# Designing a nanobody against methionine–tRNA ligase

The target is a bacterial methionine–tRNA ligase, possibly a single domain of it.

Target sequence: MDTEHKDIQPEENVEEAAEAAEAKLPPRISYDDFAKLDIRIGTITAASIVEDADKLLKLTVDLGEGEQRQIVSGIREFFSDPNELVGKQCPFLANLEPRTIRGLESQGMILAIGRGDTFALLEPSLPVLSGTKVN

Starting nanobody, numbered sequentially like the target: QVKLQQSGGGLVQPGGSLRLSCAASESISGVYINGWYRQAPGNQRELVATINDDGAPTYADSVKGRFTISRDNAKNTVYLQMNNLEPGDTAVYYCNLIPISRRRRTEVYWGQGTQVTVSS

Backbone model:
Amino acid sequence: MDTEHKDIQPEENVEEAAEAAEAKLPPRISYDDFAKLDIRIGTITAASIVEDADKLLKLTVDLGEGEQRQIVSGIREFFSDPNELVGKQCPFLANLEPRTIRGLESQGMILAIGRGDTFALLEPSLPVLSGTKVN
Amino acid sequence: QVKLQQSGGGLVQPGGSLRLSCAASESISGVYINGWYRQAPGNQRELVATINDDGAPTYADSVKGRFTISRDNAKNTVYLQMNNLEPGDTAVYYCNLIPISRRRRTEVYWGQGTQVTVSS
Repeated sequence: MDTEHKDIQPEENVEEAAEAAEAKLPPRISYDDFAKLDIRIGTITAASIVEDADKLLKLTVDLGEGEQRQIVSGIREFFSDPNELVGKQCPFLANLEPRTIRGLESQGMILAIGRGDTFALLEPSLPVLSGTKVN
Repeated sequence: QVKLQQSGGGLVQPGGSLRLSCAASESISGVYINGWYRQAPGNQRELVATINDDGAPTYADSVKGRFTISRDNAKNTVYLQMNNLEPGDTAVYYCNLIPISRRRRTEVYWGQGTQVTVSS
């Protein structure tokens, strides 16, 4: 799925291509807009493949809430053994509206770098308590 | 390094009970999430239960009401009490310790595995 735009016309002159690329930068946001995000460090306690979904993992995530969350993520192709994820701490967007993905409820989103040829998880430099806020 | 020694598995008839133990070489309260996982041949390893740093347990739906995770801080041991066992509970069971403290421990530690077999 490519939502963003690969809509720059090939072979246009360089000045027009540069202007088009610049015009597609996201607008600036206020601090109040950023402050609406609830980004927290979660500890992944389980990860499993989603049957019949080549790109999905089902993550069980401790966000310091007592109950653990189910979060479905499209990172399966980067982990040949999903058990590698157990114990990793990553930033999660915790106040995303829940979504149903392939019949599974997803209660947040893992924040990660890139996709395809360049992919990496983000991790705190040292272990922290589950649910520690990211600012 | 933290070492984990598992015990308590074996062969049991359906409806029976077993208690698995996972003894750690250092304190396991306040700095770790402890978990029990299982893996049957040909299947993914699946989460069975966790106990958080504050003692709150969670359970997979398939074992709720039958299994109980607990921790004895004085013995640095986490337990899985398994009651009313079914053939579908047959698997190798693994315990782990997941660091959640700023004490610079970054590794997940796994026990060696304990076979549980439920068969008549």

Everything said here about structures and binding comes from computational prediction, not measurement.

## Trial 1

The first parent is the starting nanobody. Its I33 (CDR1) rests on target T43, T45 and D62, N52 and T58 (CDR2) reach target D62 and Q68 respectively, and I98 (CDR3) lies against target T45 and G87. What do I33F, N52S, T58Y and I98G do together?

They bring a large predicted loss, and the model cannot place the variant with confidence. Adding two aromatic rings while deleting the side chain at 98 probably spoils the fit, but no single mutation can be blamed.

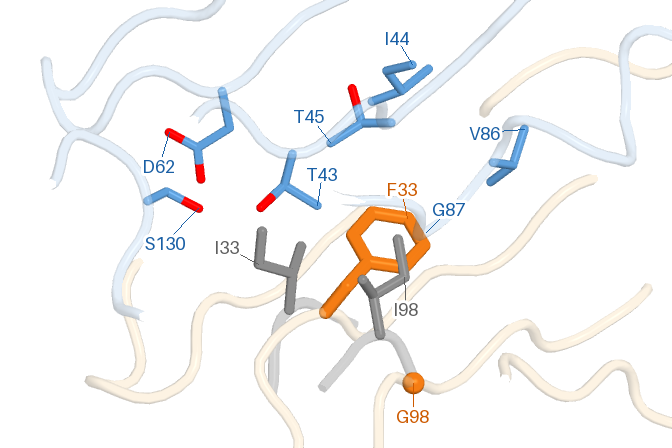
I33F and I98G near target T43, T45, D62 and G87, with old side chains in gray, new ones in orange and target residues in blue. These views use one predicted model apiece and draw its polar contacts as dashes; the text follows the consensus of the predictions, so the two can differ.

## Trial 2

Neither D54 nor A56 in CDR2 makes a lasting contact. How does D54R with A56G fare?

The variant is more likely to bind, by the model, and becomes the parent. R54 only grazes target G64, G56 holds nothing steadily, and framework contacts with target I49 and N83 disappear. Contacts hardly explain the gain, although trading a negative charge for a positive one may suit the target's acidic D62, E65 and E67.

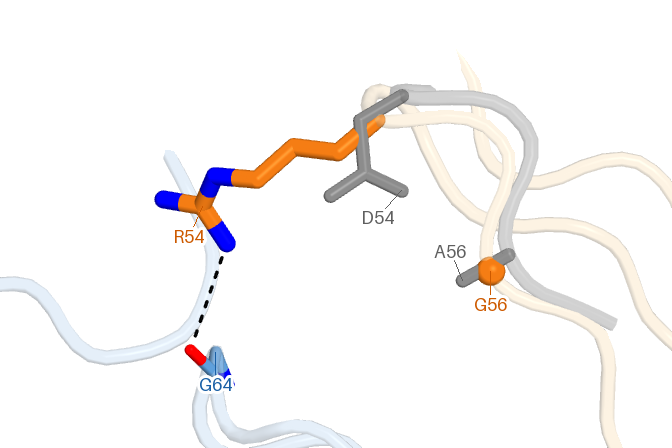
D54R and A56G with target G64.

## Trial 3

In CDR2, N52 brushes target D62 and D53 brushes target L129. What follows from N52P and D53Q?

The variant is far inferior by the score, with no reliable pose. Proline restricts the backbone and cannot donate a hydrogen bond, so it may distort the loop, though D53Q could also contribute.

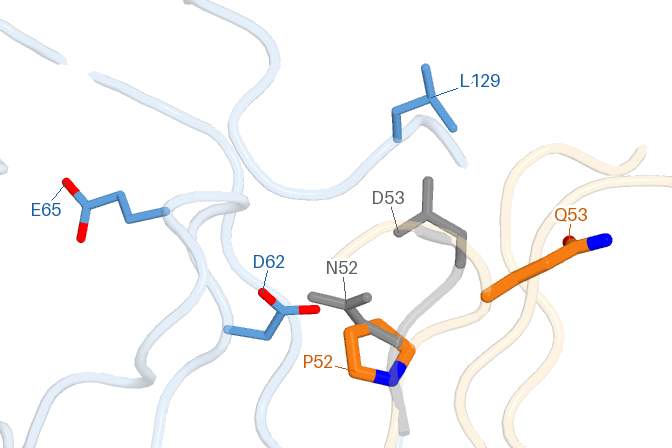
N52P and D53Q with target D62, E65 and L129.

## Trial 4

R54 grazes target G64, while T106 in CDR3 leans on target P127. What happens with R54I and T106I?

A large predicted loss follows. I54 meets target L129, I106 finds no steady partner, and binder I100 loses its backbone hydrogen bond to target L129. Losing the positive charge beside the acidic loop is a possible cause.

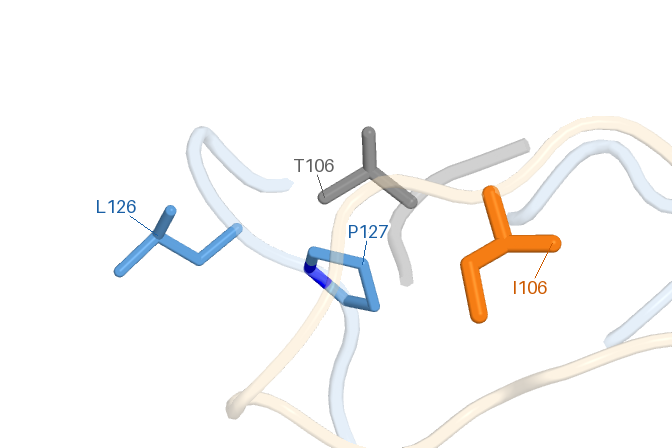
T106I with target L126 and P127.

## Trial 5

I33 sits against target T43, T45 and D62. What is the effect of I33V alone?

By the model, the variant is much less likely to bind, and its placement becomes uncertain. Valine keeps isoleucine's branching but is one carbon shorter, which suggests that this spot on the target's strands needs a close fit.

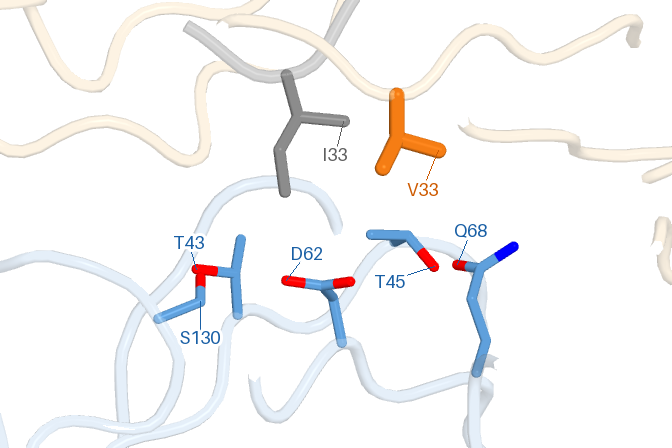
I33V with target T43, T45 and D62.

## Trial 6

In CDR3, N96 just reaches target V86, while R102 lies on target L126 and forms a backbone hydrogen bond with target P127. How do N96T and R102F compare?

They give a large predicted loss and no dependable pose. A backbone bond does not itself require arginine, so altered loop shape or charge may be responsible.

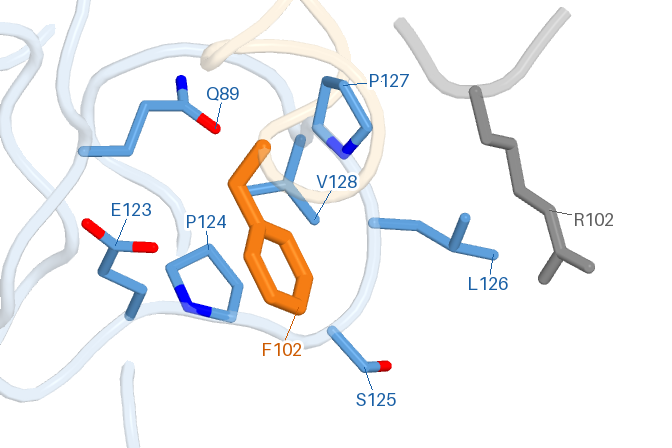
R102F, overlaid on the parent's pose, with target L126, P127 and V128.

## Trial 7

Y32 (CDR1) and P57 (CDR2) have no steady partners, T58 touches target Q68, and T106 touches target P127. What comes of Y32L, P57L, T58S and T106I?

This variant is superior by the score, and all four mutations carry forward. L57 forms a backbone hydrogen bond with target G66, plausibly because leucine supplies the amide hydrogen that proline lacks. S58 still meets target Q68, and L32 has no steady contact.

I106 now spans target G87, Q89 and P127, probably covering more surface than threonine can. It makes no such contacts in trial 4, so its fit seems to depend on the other residues.

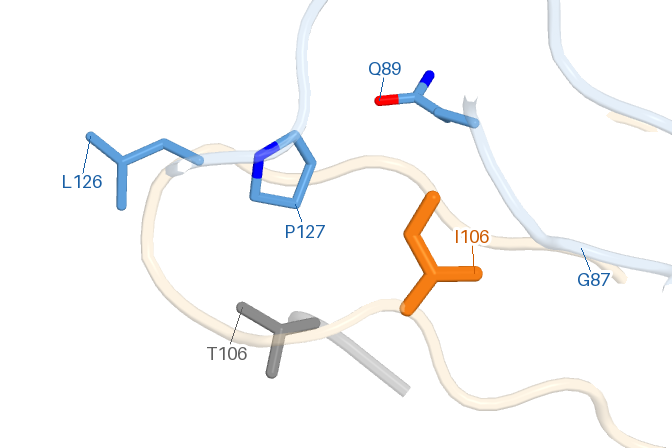
T106I with target G87, Q89, L126 and P127.

## Trial 8

In this parent, P99 of CDR3 has no steady target contact. Does P99A change anything?

It yields a predicted gain and joins the parent. A99 has no steady contact either, but binder L32 replaces V31 against target L129, Y37 settles on target T45, and I98 shifts from target T45 to T43. Removing proline's constraint may let the loop seat differently.

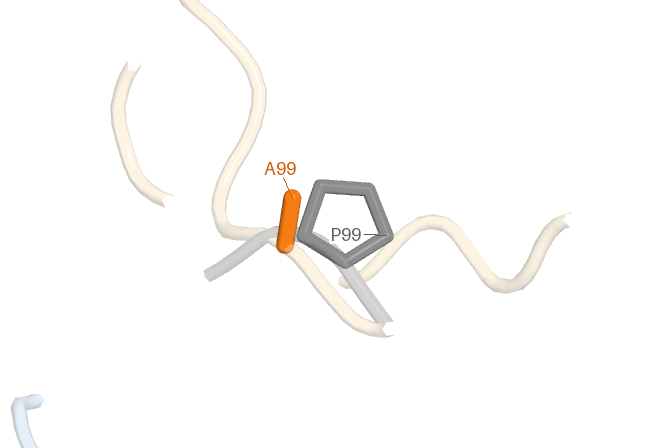
P99A, with no target residue close enough to draw.

## Trial 9

R54 now lies on target G64 and hydrogen-bonds to the backbones of target G64 and S130, while G56 skims target E65 and G66. What about R54G with G56I?

The variant is less likely to bind, by the model. I56 rests on target G66, but G54 has no steady contact, and binder N52 loses its hydrogen bond to target D62. The new nonpolar contact apparently cannot replace those bonds.

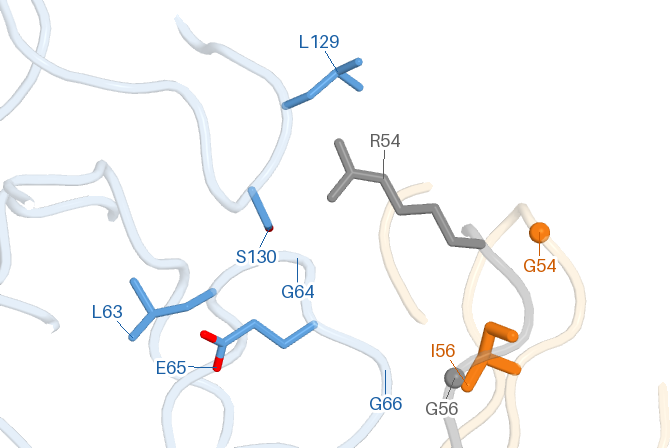
R54G and G56I with target G64, E65, G66 and S130.

## Trial 10

G56 skims target E65 and G66, and S58 touches target Q68. How does the model rate G56R with S58G?

The result is a predicted loss. R56 reaches target G66, but G58 loses target Q68, and binder N52 and R54 lose their hydrogen bonds to the backbones of target E65 and G64, respectively. A large residue at 56 may displace its neighbours, even with a charge suited to this loop.

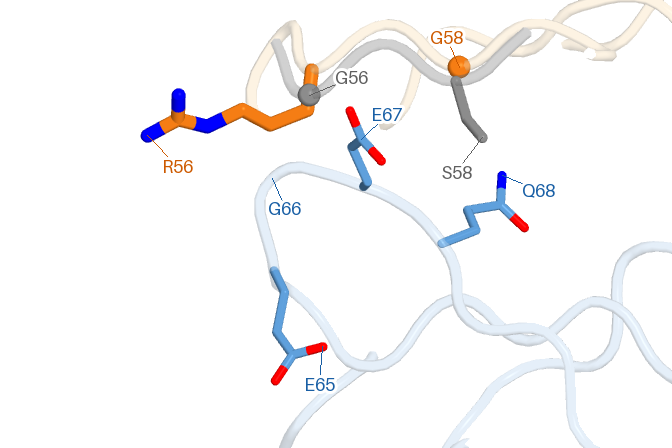
G56R and S58G with target E65, G66, E67 and Q68.

## Trial 11

I33 contacts target T43, T45 and D62, and R104 in CDR3 lies along target L126. What do I33L and R104W do?

By the score, the pair is far inferior. L33 keeps only target T45, W104 scarcely reaches target L126 and P127, and binder N52 loses both hydrogen bonds. Leucine matches isoleucine in size, so its different branching may be part of the problem.

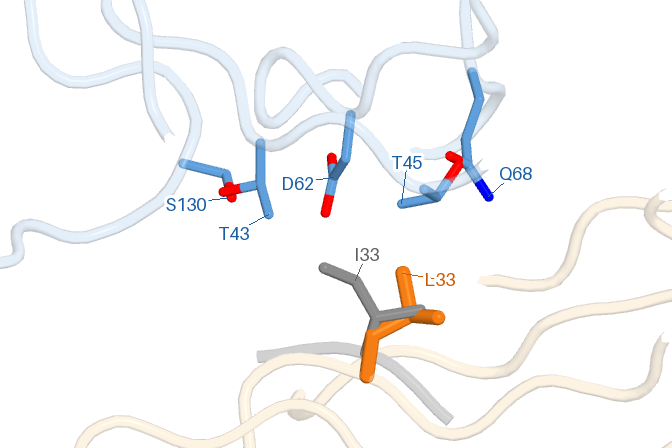
I33L with target T43, T45 and D62.

## Trial 12

R54 bonds to the backbones of target G64 and S130, and I100 in CDR3 covers target P127 and V128. Where do R54I and I100L lead?

They lead to a large predicted loss. I54 touches target E65, but its side chain cannot form hydrogen bonds, and L100 keeps only target P127. Either change could account for the decline.

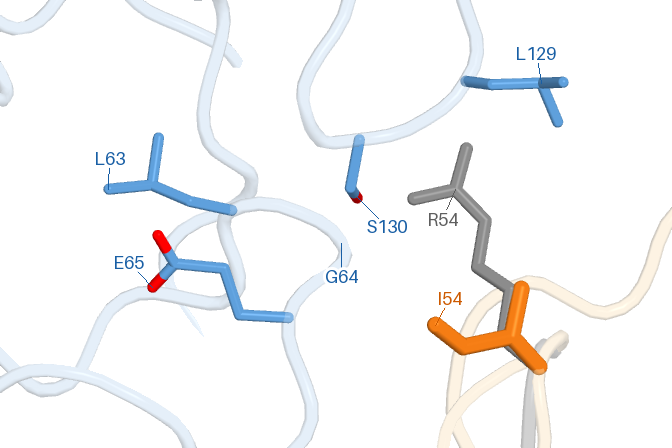
R54I with target G64, E65 and S130.

## Trial 13

L32 touches target L129, and I106 spans target G87, Q89 and P127. What if L32Y and I106T restore the starting residues?

The variant is inferior by the score. Y32 loses target L129, and T106 only skims its three partners. This suggests that at least one of these two aliphatic residues helps the parent.

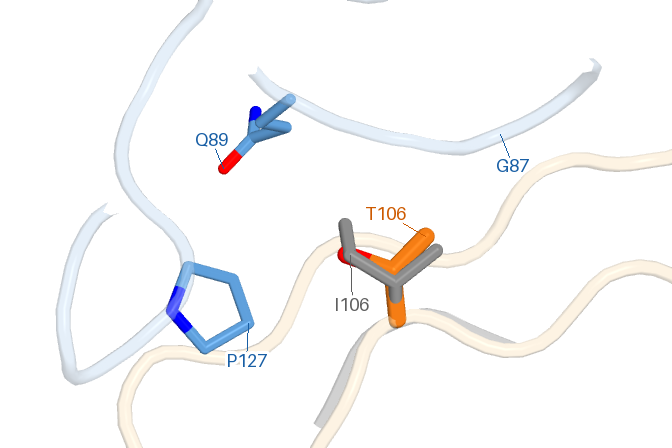
I106T with target G87, Q89 and P127.

## Trial 14

I98 bridges target T43 and G87. How does I98V fare alone?

It is much less likely to bind, by the model. V98 keeps only target G87, while binder I33 loses target T43 and binder V108 loses target V86. Isoleucine's extra carbon seems to support a whole cluster of contacts.

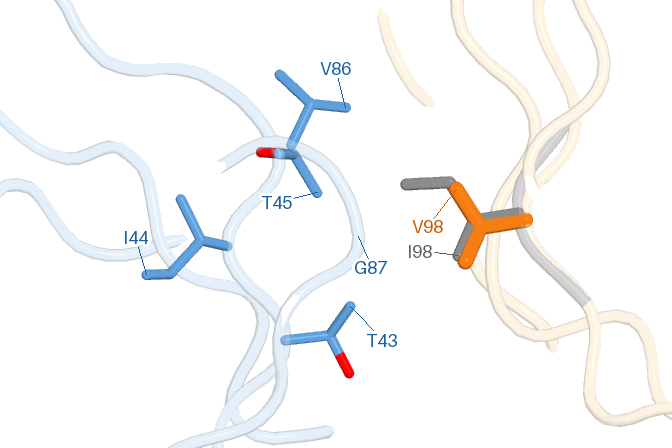
I98V with target T43, V86 and G87.

## Trial 15

S58 meets target Q68. In CDR3, R104 lies on target L126, R105 brushes target P127, and I106 spans target G87, Q89 and P127. What results from S58G, R104L, R105L and I106L?

Together they cause a large predicted loss. G58 loses its contact, L104 and L105 make only glancing ones, and L106 exchanges target G87 for K88. The leucines add little packing, and removing two positive charges may also hurt against this acidic target.

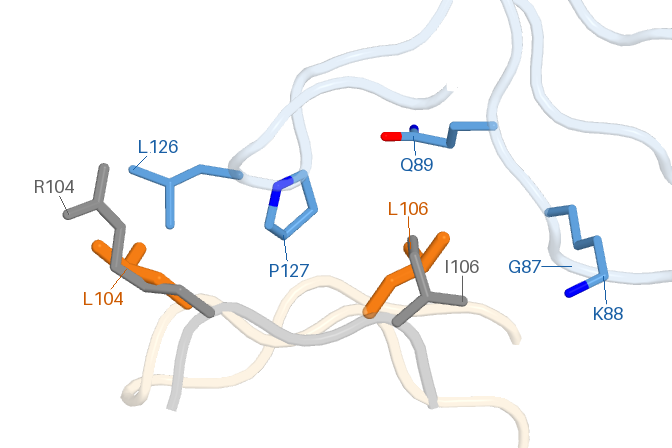
I106L and R104L with target G87, K88, Q89, L126 and P127.

## Trial 16

I33 rests on target T43, T45 and D62, and N96 brushes target V86. What is the outcome of I33H with N96F?

The variant is far inferior by the score. H33 keeps all three partners and adds a hydrogen bond to target D62, but F96 has no steady contact, and binder L32, Y37 and N52 each lose an interaction. Either ring may disturb its surroundings by more than one new bond can offset.

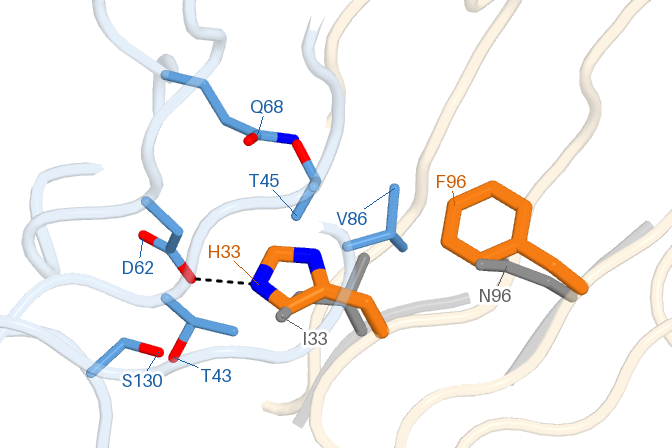
I33H and N96F with target T43, T45, D62 and V86.

## Trial 17

I33 touches target T43, T45 and D62, and R54 bonds to target G64 and S130. R104 lies on target L126, and I106 spans target G87, Q89 and P127. How do I33M, R54V, R104H and I106V perform?

They amount to a predicted loss. V106 keeps its partners, but M33 retains only target T45, V54 has none, and H104 barely reaches target L126 and P127. Binder D53 no longer sits close to the like-charged target D62, but that relief probably cannot offset the lost hydrogen bonds of binder residues 52 and 54.

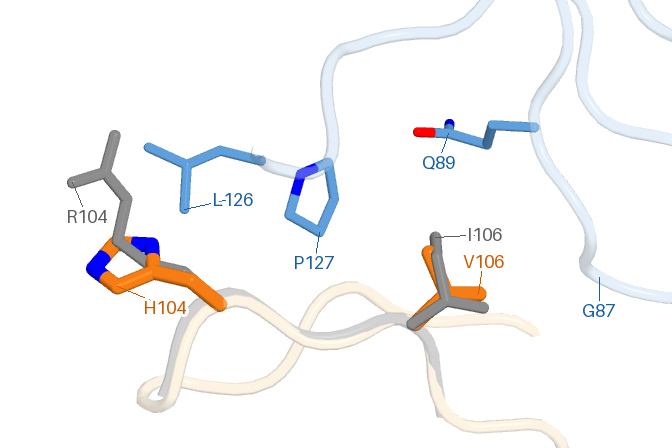
I106V and R104H with target G87, Q89, L126 and P127.

## The resulting design

The best design comes from trial 8 and carries Y32L, D54R, A56G, P57L, T58S, P99A and T106I. It is far superior to the start by the score, and its interface is predicted with confidence.

Final sequence: QVKLQQSGGGLVQPGGSLRLSCAASESISGVLINGWYRQAPGNQRELVATINDRGGLSYADSVKGRFTISRDNAKNTVYLQMNNLEPGDTAVYYCNLIAISRRRRIEVYWGQGTQVTVSS

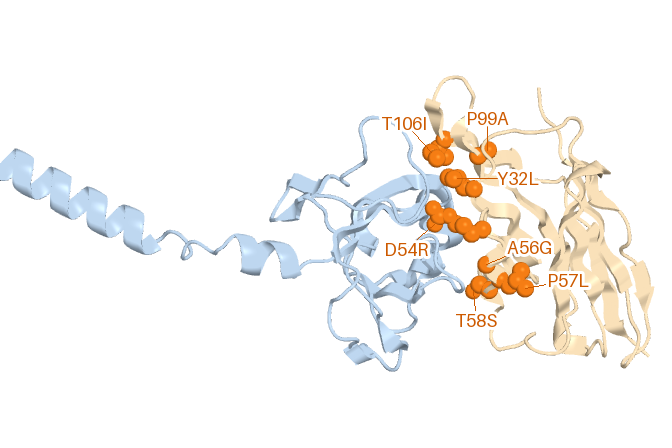
The final complex, with the target in pale blue, the binder in pale orange and side chains that differ from the start as orange spheres.

## What the target wants

The predictions favor isoleucine at binder positions 33 and 98, against target T43, T45, D62 and G87. These are the clearest preferences, since valine alone at either position brings a large predicted loss.

Along the target's D62–Q68 stretch, the favored design offers hydrogen bonds from the side chains of T50, N52 and R54 and the backbone of L57, with glycine at 56 and serine at 58. Around target L126–L129, it places aliphatic L32, I100 and I106, plus R104. These preferences are less certain because they come from combined mutations or unchanged residues. Framework Y37, Q44, L47 and W110 also make contacts but are untested.

The predictions favor alanine over proline at 99. They argue against reshaping 33 or 98 and, more tentatively, against proline at 52 or 57, bulk at 56, and replacing the arginines at 54 and 104.